# A nanobody against methylated-DNA--[protein]-cysteine S-methyltransferase

The target is methylated-DNA--[protein]-cysteine S-methyltransferase, which repairs DNA by transferring an alkyl group from a damaged base to one of its own cysteines. The site addressed here consists mostly of loops, with a short stretch of helix.

Target sequence, possibly one domain of the protein: MSDVPEGTPFQMAVWAELLRIPRGEVRTYTQIAAAIGRPNATRAVANACGANPDAPRVPCHRVVRSDGGLGGYSGPGGIATKRRMLREEGADID

Starting nanobody (VHH): QVQLQESGGGLVQAGGSLRLSCAASGRITINYNMGWFRQAPGKEREFVAAIGGISRKTKYVDSVKGRFTISRDNSKNTVYLEMNSLKPEDTAVYYCGARNLGPLSEFTEENVLYWGQGTQVTVSS

Predicted complex (target, then binder):
């Protein structure tokens, strides 16, 4: 059982969903919003991903925009680190 | 919830062409990798082609390269398989499948989340 970091109920729902994303896969922010029952909350999902206190164990780098853009990454190195981690995991992002 | 529906199958002479369509209920073609599998009578279902939801890369089984083309139209939420120079050995039920965004090299029957019902393609000699 993976421990979800403490946060608001919404944040914890997002982070729990992130923990289900296997290495090599990605989800879109829209998919995460739908998965937690809040399909209109895509921006709030992105904010929760950015507030993730335990990257990369809670793999917020595995969430991208539906138009193919990476979005943001709050971890060290920003988007460059996110792209590198996704490439190392074999994700088919570009 | 995603539903996939294939169409465009039928009976065609060897050397002929068909275009299969896979219409989805939802925003499927951007949020998922999409692919086609086929199952001939008495055989296991096998991979045919895949297209990435984000990367737009394509992958084909060797036996169809140069003859089949997978494409997508995101505005119609539809994936196509254009099949040219058809051979009797292409006879099968063709299934559309969707999986989570990930490596196309790992697009396998095991990781398909949503399947269509299948459309029959019969190539007569």

Residues are numbered sequentially along each chain, without an antibody numbering scheme. All structures and binding effects described here are computed, not measured at the bench.

The site includes the target's G24–T28 loop, helical T30 and Q31, a loop around S66, and the acidic G90–D94 tail. In the starting model, the nanobody's CDR1 meets target T28, Q31 and S66, its CDR2 lies against the tail, and its CDR3 follows target G24–R27. This design is the first baseline, and a candidate replaces the baseline only when predicted to improve on it.

## P103->L

Predicted affinity falls with P103->L in CDR3. The baseline proline rests against target G24, whereas the leucine candidate cannot be placed reliably on the target. A larger hydrophobic side chain may be poorly suited to a patch that offers mainly backbone. Proline stays.

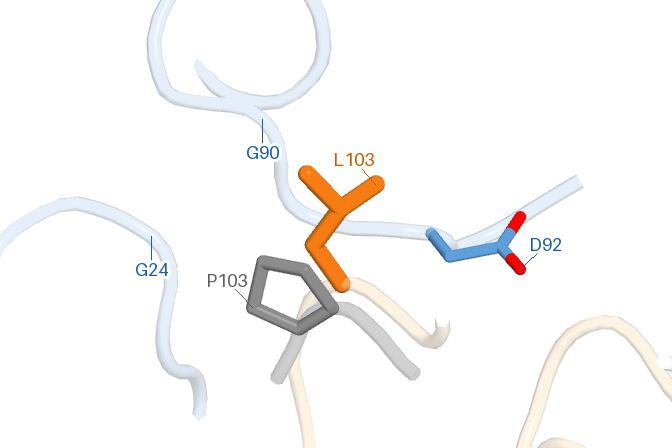
P103->L beside target G24, G90 and D92, with the old side chain gray, the new one orange and target residues blue. Here and below, any dashes link polar atoms that lie close in one sampled model; some don't hold up in repeat predictions, and the text doesn't count them.

## N31->P, Y32->I and L101->V

Combining N31->P and Y32->I in CDR1 with L101->V in CDR3 brings a large predicted loss. Binder N31 hydrogen-bonds to target T28 and has a backbone hydrogen bond with Q31, which binder Y32 only grazes. Binder L101 pairs backbones with target V26. No dependable complex emerges. Proline lacks both a polar side chain and a backbone NH, a plausible liability, but the three effects cannot be separated.

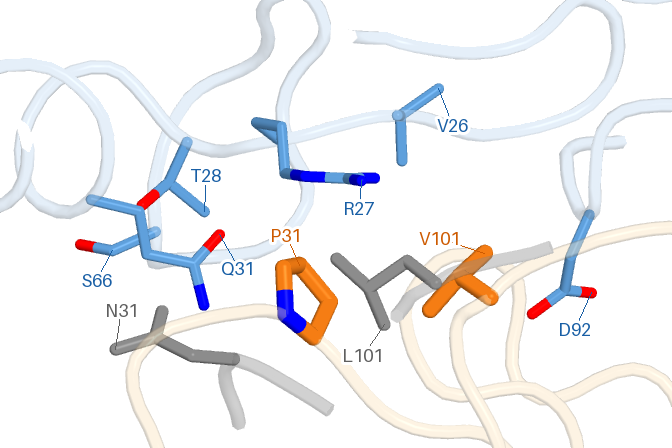
L101->V and N31->P with target V26, T28 and Q31.

## S55->P, N100->Y and P103->L

A candidate carrying S55->P in CDR2 and N100->Y and P103->L in CDR3 is predicted to bind worse. In the baseline, S55 hydrogen-bonds to target D92, N100 lies against target R27, and P103 meets target G24. The new contacts are uncertain, although proline necessarily removes the serine hydroxyl. Since P103->L is unfavorable alone, little can be inferred about its companions.

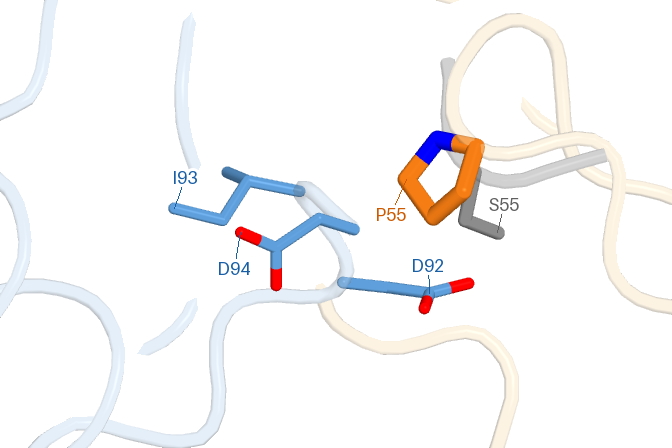
S55->P, overlaid on the baseline pose, near target D92, I93 and D94.

## S55->K

On its own, S55->K is expected to reduce affinity. The serine contacts target D92 and D94, so a positive charge might seem a natural match, yet the candidate finds no well-defined binding position. Perhaps a short hydroxyl donor fits where the long lysine chain cannot.

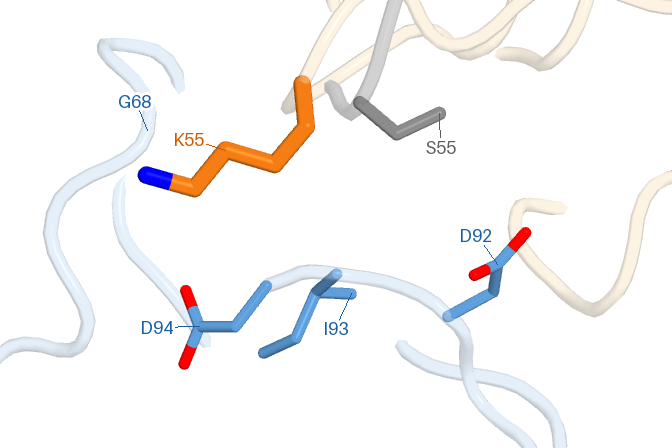
S55->K among target G68, D92, I93 and D94.

## L104->I

The CDR3 substitution L104->I leaves predicted affinity essentially unchanged. Leucine only brushes target D92, while isoleucine sits more fully against it, and binder K57 also comes into contact with that aspartate. Extra nonpolar contact with a charged residue may simply be worth little. The baseline keeps leucine.

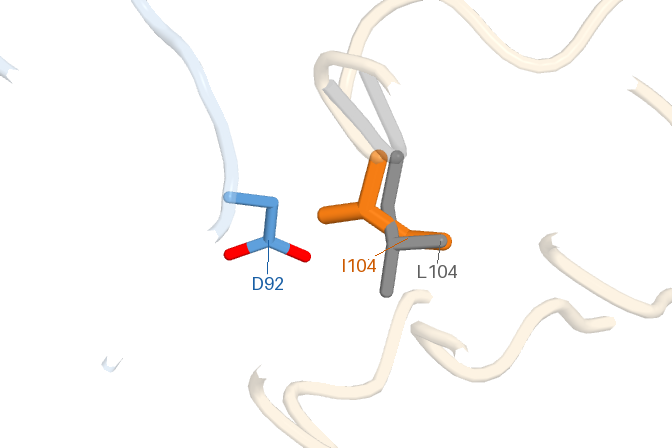
L104->I next to target D92.

## G102->K

A predicted loss follows G102->K in CDR3. The glycine lies just within reach of target G24, E25 and D92, and the lysine candidate has no trustworthy placement. Despite the two nearby acids, the loop may need the small size or backbone freedom of glycine more than a complementary charge.

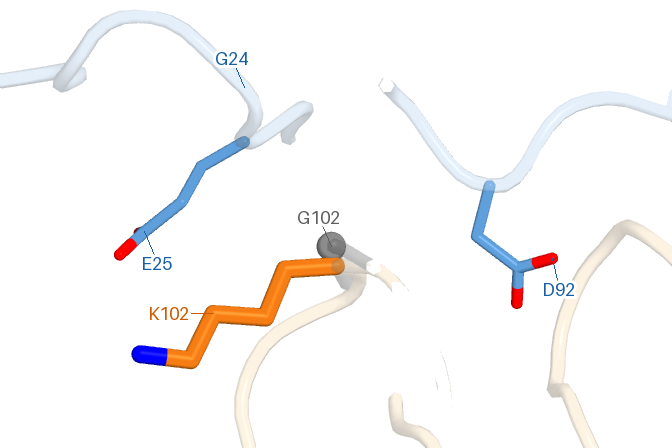
G102->K with target G24, E25 and D92.

## S55->D

With S55->D, predicted affinity falls sharply. A hydroxyl that bonds to target D92 gives way to a carboxylate, which normally cannot donate that bond and would face both D92 and D94. Repulsion is a reasonable inference, though no reliable structure shows it. Together with the lysine result, this suggests a preference for a small, neutral residue.

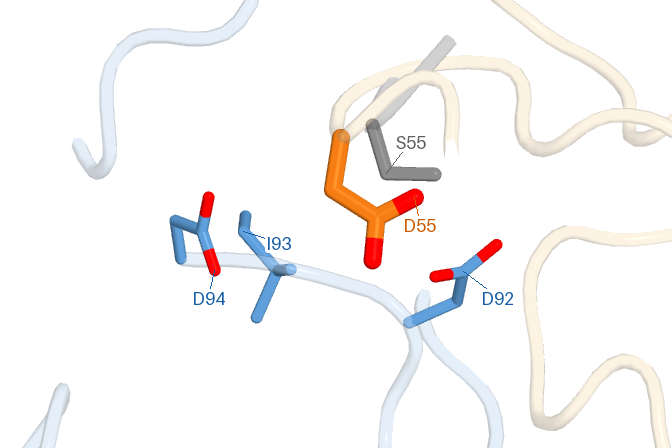
S55->D beside target D92, I93 and D94.

## G52->K, S55->Y and P103->G

The nanobody is predicted to bind much worse with G52->K and S55->Y in CDR2 and P103->G in CDR3. Baseline G52 skirts target D92, S55 bonds to it, and P103 touches target G24. The candidate's position is unresolved. Two bulky side chains could crowd the target's tail while glycine loosens CDR3, but no single cause is established.

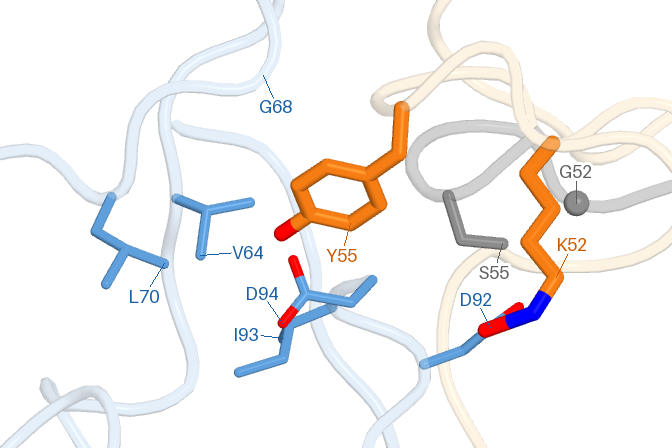
S55->Y and G52->K near target V64, G68 and D92–D94.

## N31->L, G102->H and L104->W

Together, N31->L in CDR1 and G102->H and L104->W in CDR3 are expected to reduce affinity greatly. Leucine cannot reproduce the side-chain hydrogen bond from binder N31 to target T28. The other substitutions introduce rings where the baseline makes only glancing contact with target D92. Without a credible model of the complex, lost polarity and crowding both remain possible.

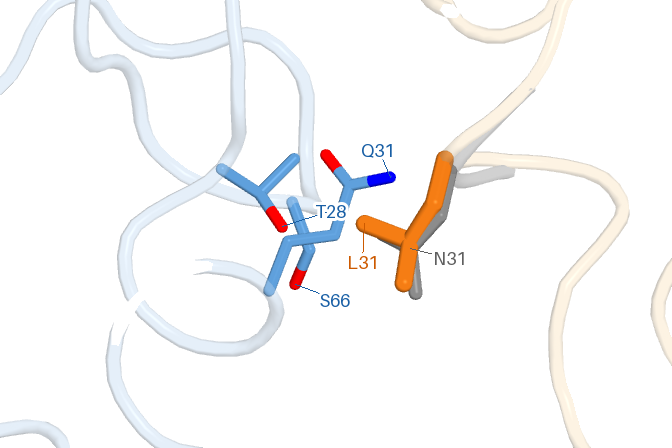
N31->L, superimposed on the baseline pose, with target T28, Q31 and S66.

## N31->L and N100->I

Pairing N31->L with N100->I produces a large predicted loss. The two asparagines ordinarily meet a polar surface, N31 at target T28 and Q31, and N100 at target R27. Where their replacements lie is unclear. Exchanging both amides for hydrocarbon probably suits this surface poorly, although neither change is tested alone.

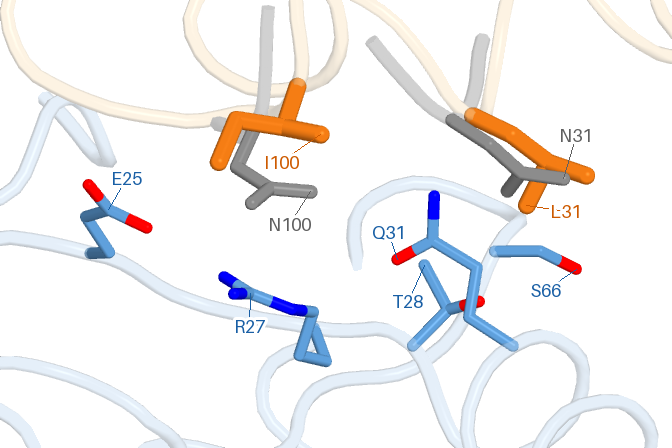
N31->L and N100->I with target E25, R27, T28 and Q31.

## L101->G

Predicted affinity drops steeply with L101->G. The CDR3 leucine nestles against target V26, and their backbones share a hydrogen bond. Glycine could in principle keep that bond, yet the candidate has no settled binding mode. The side chain therefore seems important, perhaps because it covers the valine and holds the backbone in register.

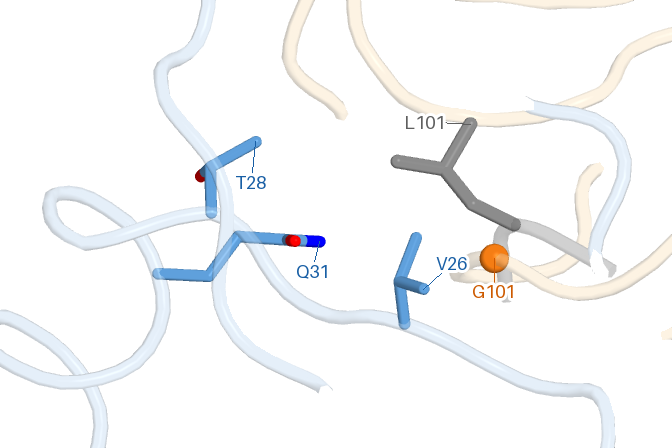
L101->G, laid over the baseline pose, near target V26, T28 and Q31.

## N31->D and N100->H

The combination of N31->D and N100->H is predicted to bind better. Binder D31 preserves the hydrogen bonds with target T28 and Q31, adds one to S66, and fits against T28. Binder H100 lies along target R27 as asparagine did, and binder K57 gains contact with target D92. A carboxylate is a good acceptor for threonine and serine hydroxyls, but the gain belongs to the pair. Both substitutions enter the baseline.

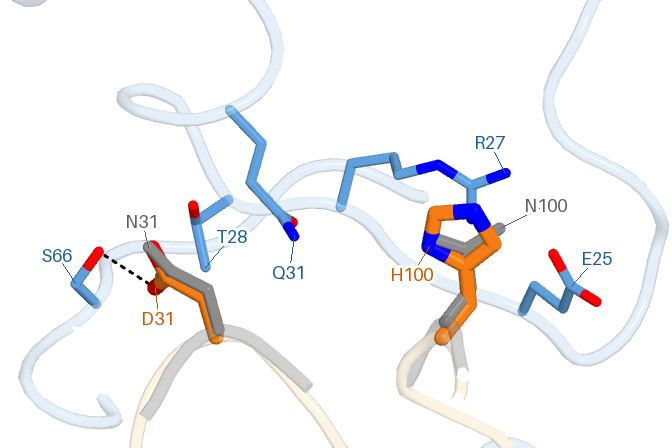
N31->D and N100->H with target R27, T28, Q31 and S66.

## P103->N

Predicted affinity rises with P103->N. In the current baseline, proline touches target G24 and G90, and asparagine keeps only the G90 contact. Its neighbors gain, however: binder G102 pairs backbones with target D92, and binder L104 makes a backbone hydrogen bond to the same residue. A compact polar residue may let CDR3 adopt a shape that neither proline nor leucine favors. N103 is carried forward.

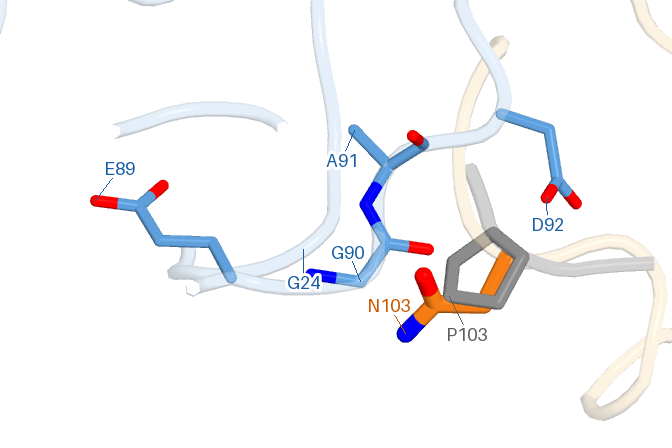
P103->N beside target G24, G90 and D92.

## N33->A and S55->N

Introducing N33->A in CDR1 and S55->N in CDR2 gives a predicted loss. Position 33 has no persistent target contact before or after, and N55 touches target D92 and D94 much as serine does. Nearby, binder K57 loses the salt bridge to target D92 that it makes in this baseline. The larger amide may disturb that pairing, although an indirect effect of alanine is also possible. Neither substitution is kept.

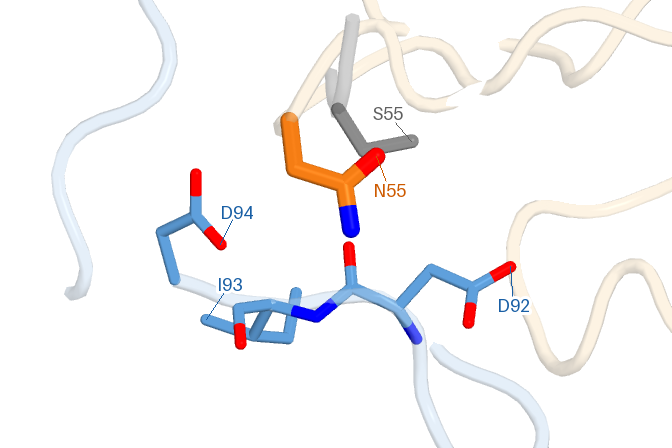
S55->N with target D92, I93 and D94.

## R56->N, R99->K and L101->F

A candidate with R56->N in CDR2 and R99->K and L101->F in CDR3 is predicted to bind far worse. Baseline R56 has only marginal contact with target D94, but R99 forms a salt bridge with target E25, and L101 sits on the adjacent V26. No reliable arrangement is found. Keeping the charge at 99 and hydrophobicity at 101 may be insufficient when the shapes change, though R56->N could contribute too.

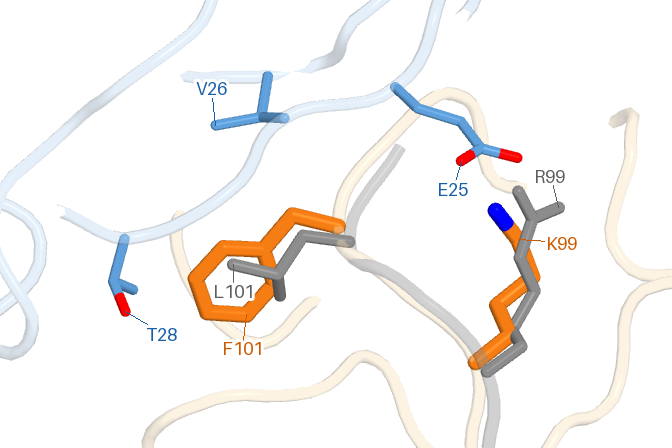
L101->F and R99->K near target E25, V26 and T28.

## H100->L and N103->P

Making H100->L and N103->P in CDR3 is expected to reduce affinity substantially. The baseline histidine contacts target R27 and the asparagine contacts target G90, while the candidate's contacts cannot be assigned. Restoring proline undoes a predicted gain. Earlier baselines accommodate that proline, however, so leucine beside the charged arginine probably adds to the cost.

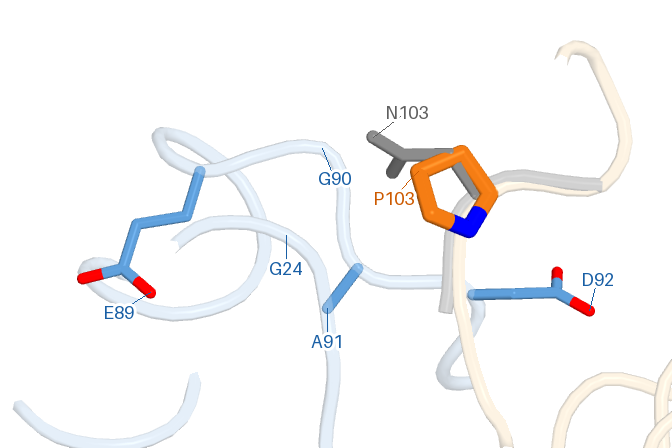
N103->P with target G24, G90 and D92.

## I30->V, D31->H and K57->N

A predicted gain accompanies I30->V and D31->H in CDR1 with K57->N in CDR2. Valine makes lighter contact with target S66 than isoleucine does. Binder H31 gives up aspartate's hydrogen bond to S66, forms one to target T28 that this baseline lacks, and reaches target T30 while retaining the Q31 contacts.

Binder N57 trades lysine's salt bridge for hydrogen bonds to target D92 and the backbone of D94. Binder S55 regains its bond to D92, and binder L104 exchanges its backbone bond there for close contact. Well-placed neutral donors may compensate for the lost charge pair, but no substitution is isolated. All three are retained.

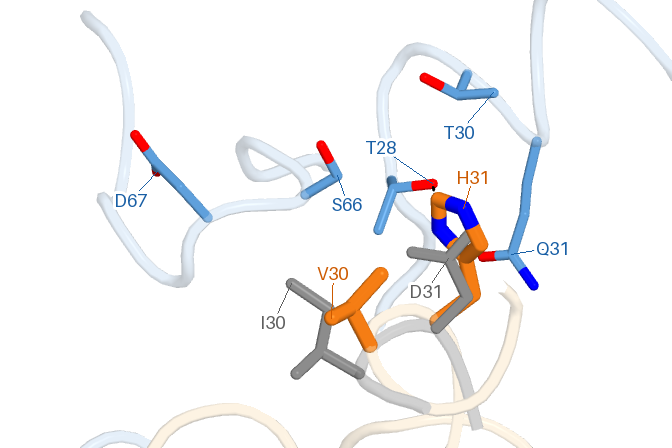
D31->H and I30->V with target T28, T30, Q31 and S66.

## The resulting nanobody

The best design carries I30->V, N31->H, K57->N, N100->H and P103->N. It is predicted to bind far better than the starting nanobody, with moderate confidence in the modelled interface.

Final sequence: QVQLQESGGGLVQAGGSLRLSCAASGRITVHYNMGWFRQAPGKEREFVAAIGGISRNTKYVDSVKGRFTISRDNSKNTVYLEMNSLKPEDTAVYYCGARHLGNLSEFTEENVLYWGQGTQVTVSS

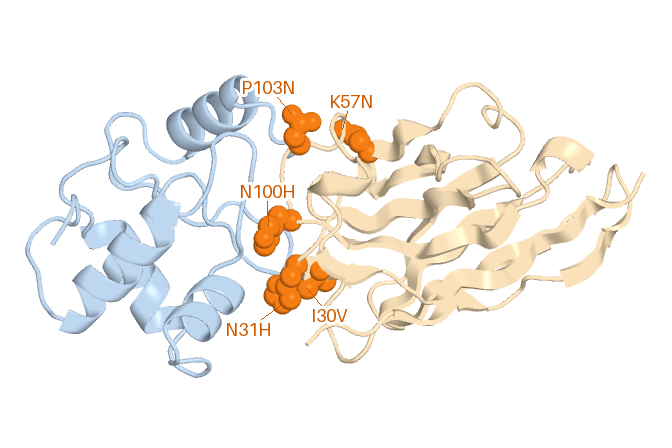
The final complex, with the target pale blue, the nanobody pale orange and side chains that differ from the start as orange spheres.

## What this target wants from a binder

Along the target's G24–R27 stretch, the predictions favor a CDR3 that combines backbone pairing with matched side chains. Binder R99 pairs with target E25, L101 covers target V26, and H100 hydrogen-bonds to target R27 in the final model. Glycine at 102 and asparagine at 103 form backbone bonds with target D92 and G24, respectively. Single substitutions support the choices at 101–103, whereas the evidence at 99 and 100 comes from combinations.

At the acidic tail, the favored binder residues are compact, neutral hydrogen-bond donors, S55 and N57. Beside them, hydrophobic I54, which is never varied, rests against target V64, G68 and I93. Binder position 31 appears to need a polar side chain that can engage target T28 and Q31, as asparagine, aspartate and histidine do.

The predictions argue against lysine or aspartate at 55, lysine at 102, leucine at 103 and removal of the side chain at 101. Less directly, they disfavor hydrophobic replacements at 31 and 100. A nearby target acid is not sufficient reason to add a positive charge, since fit and hydrogen-bond geometry appear to matter more here.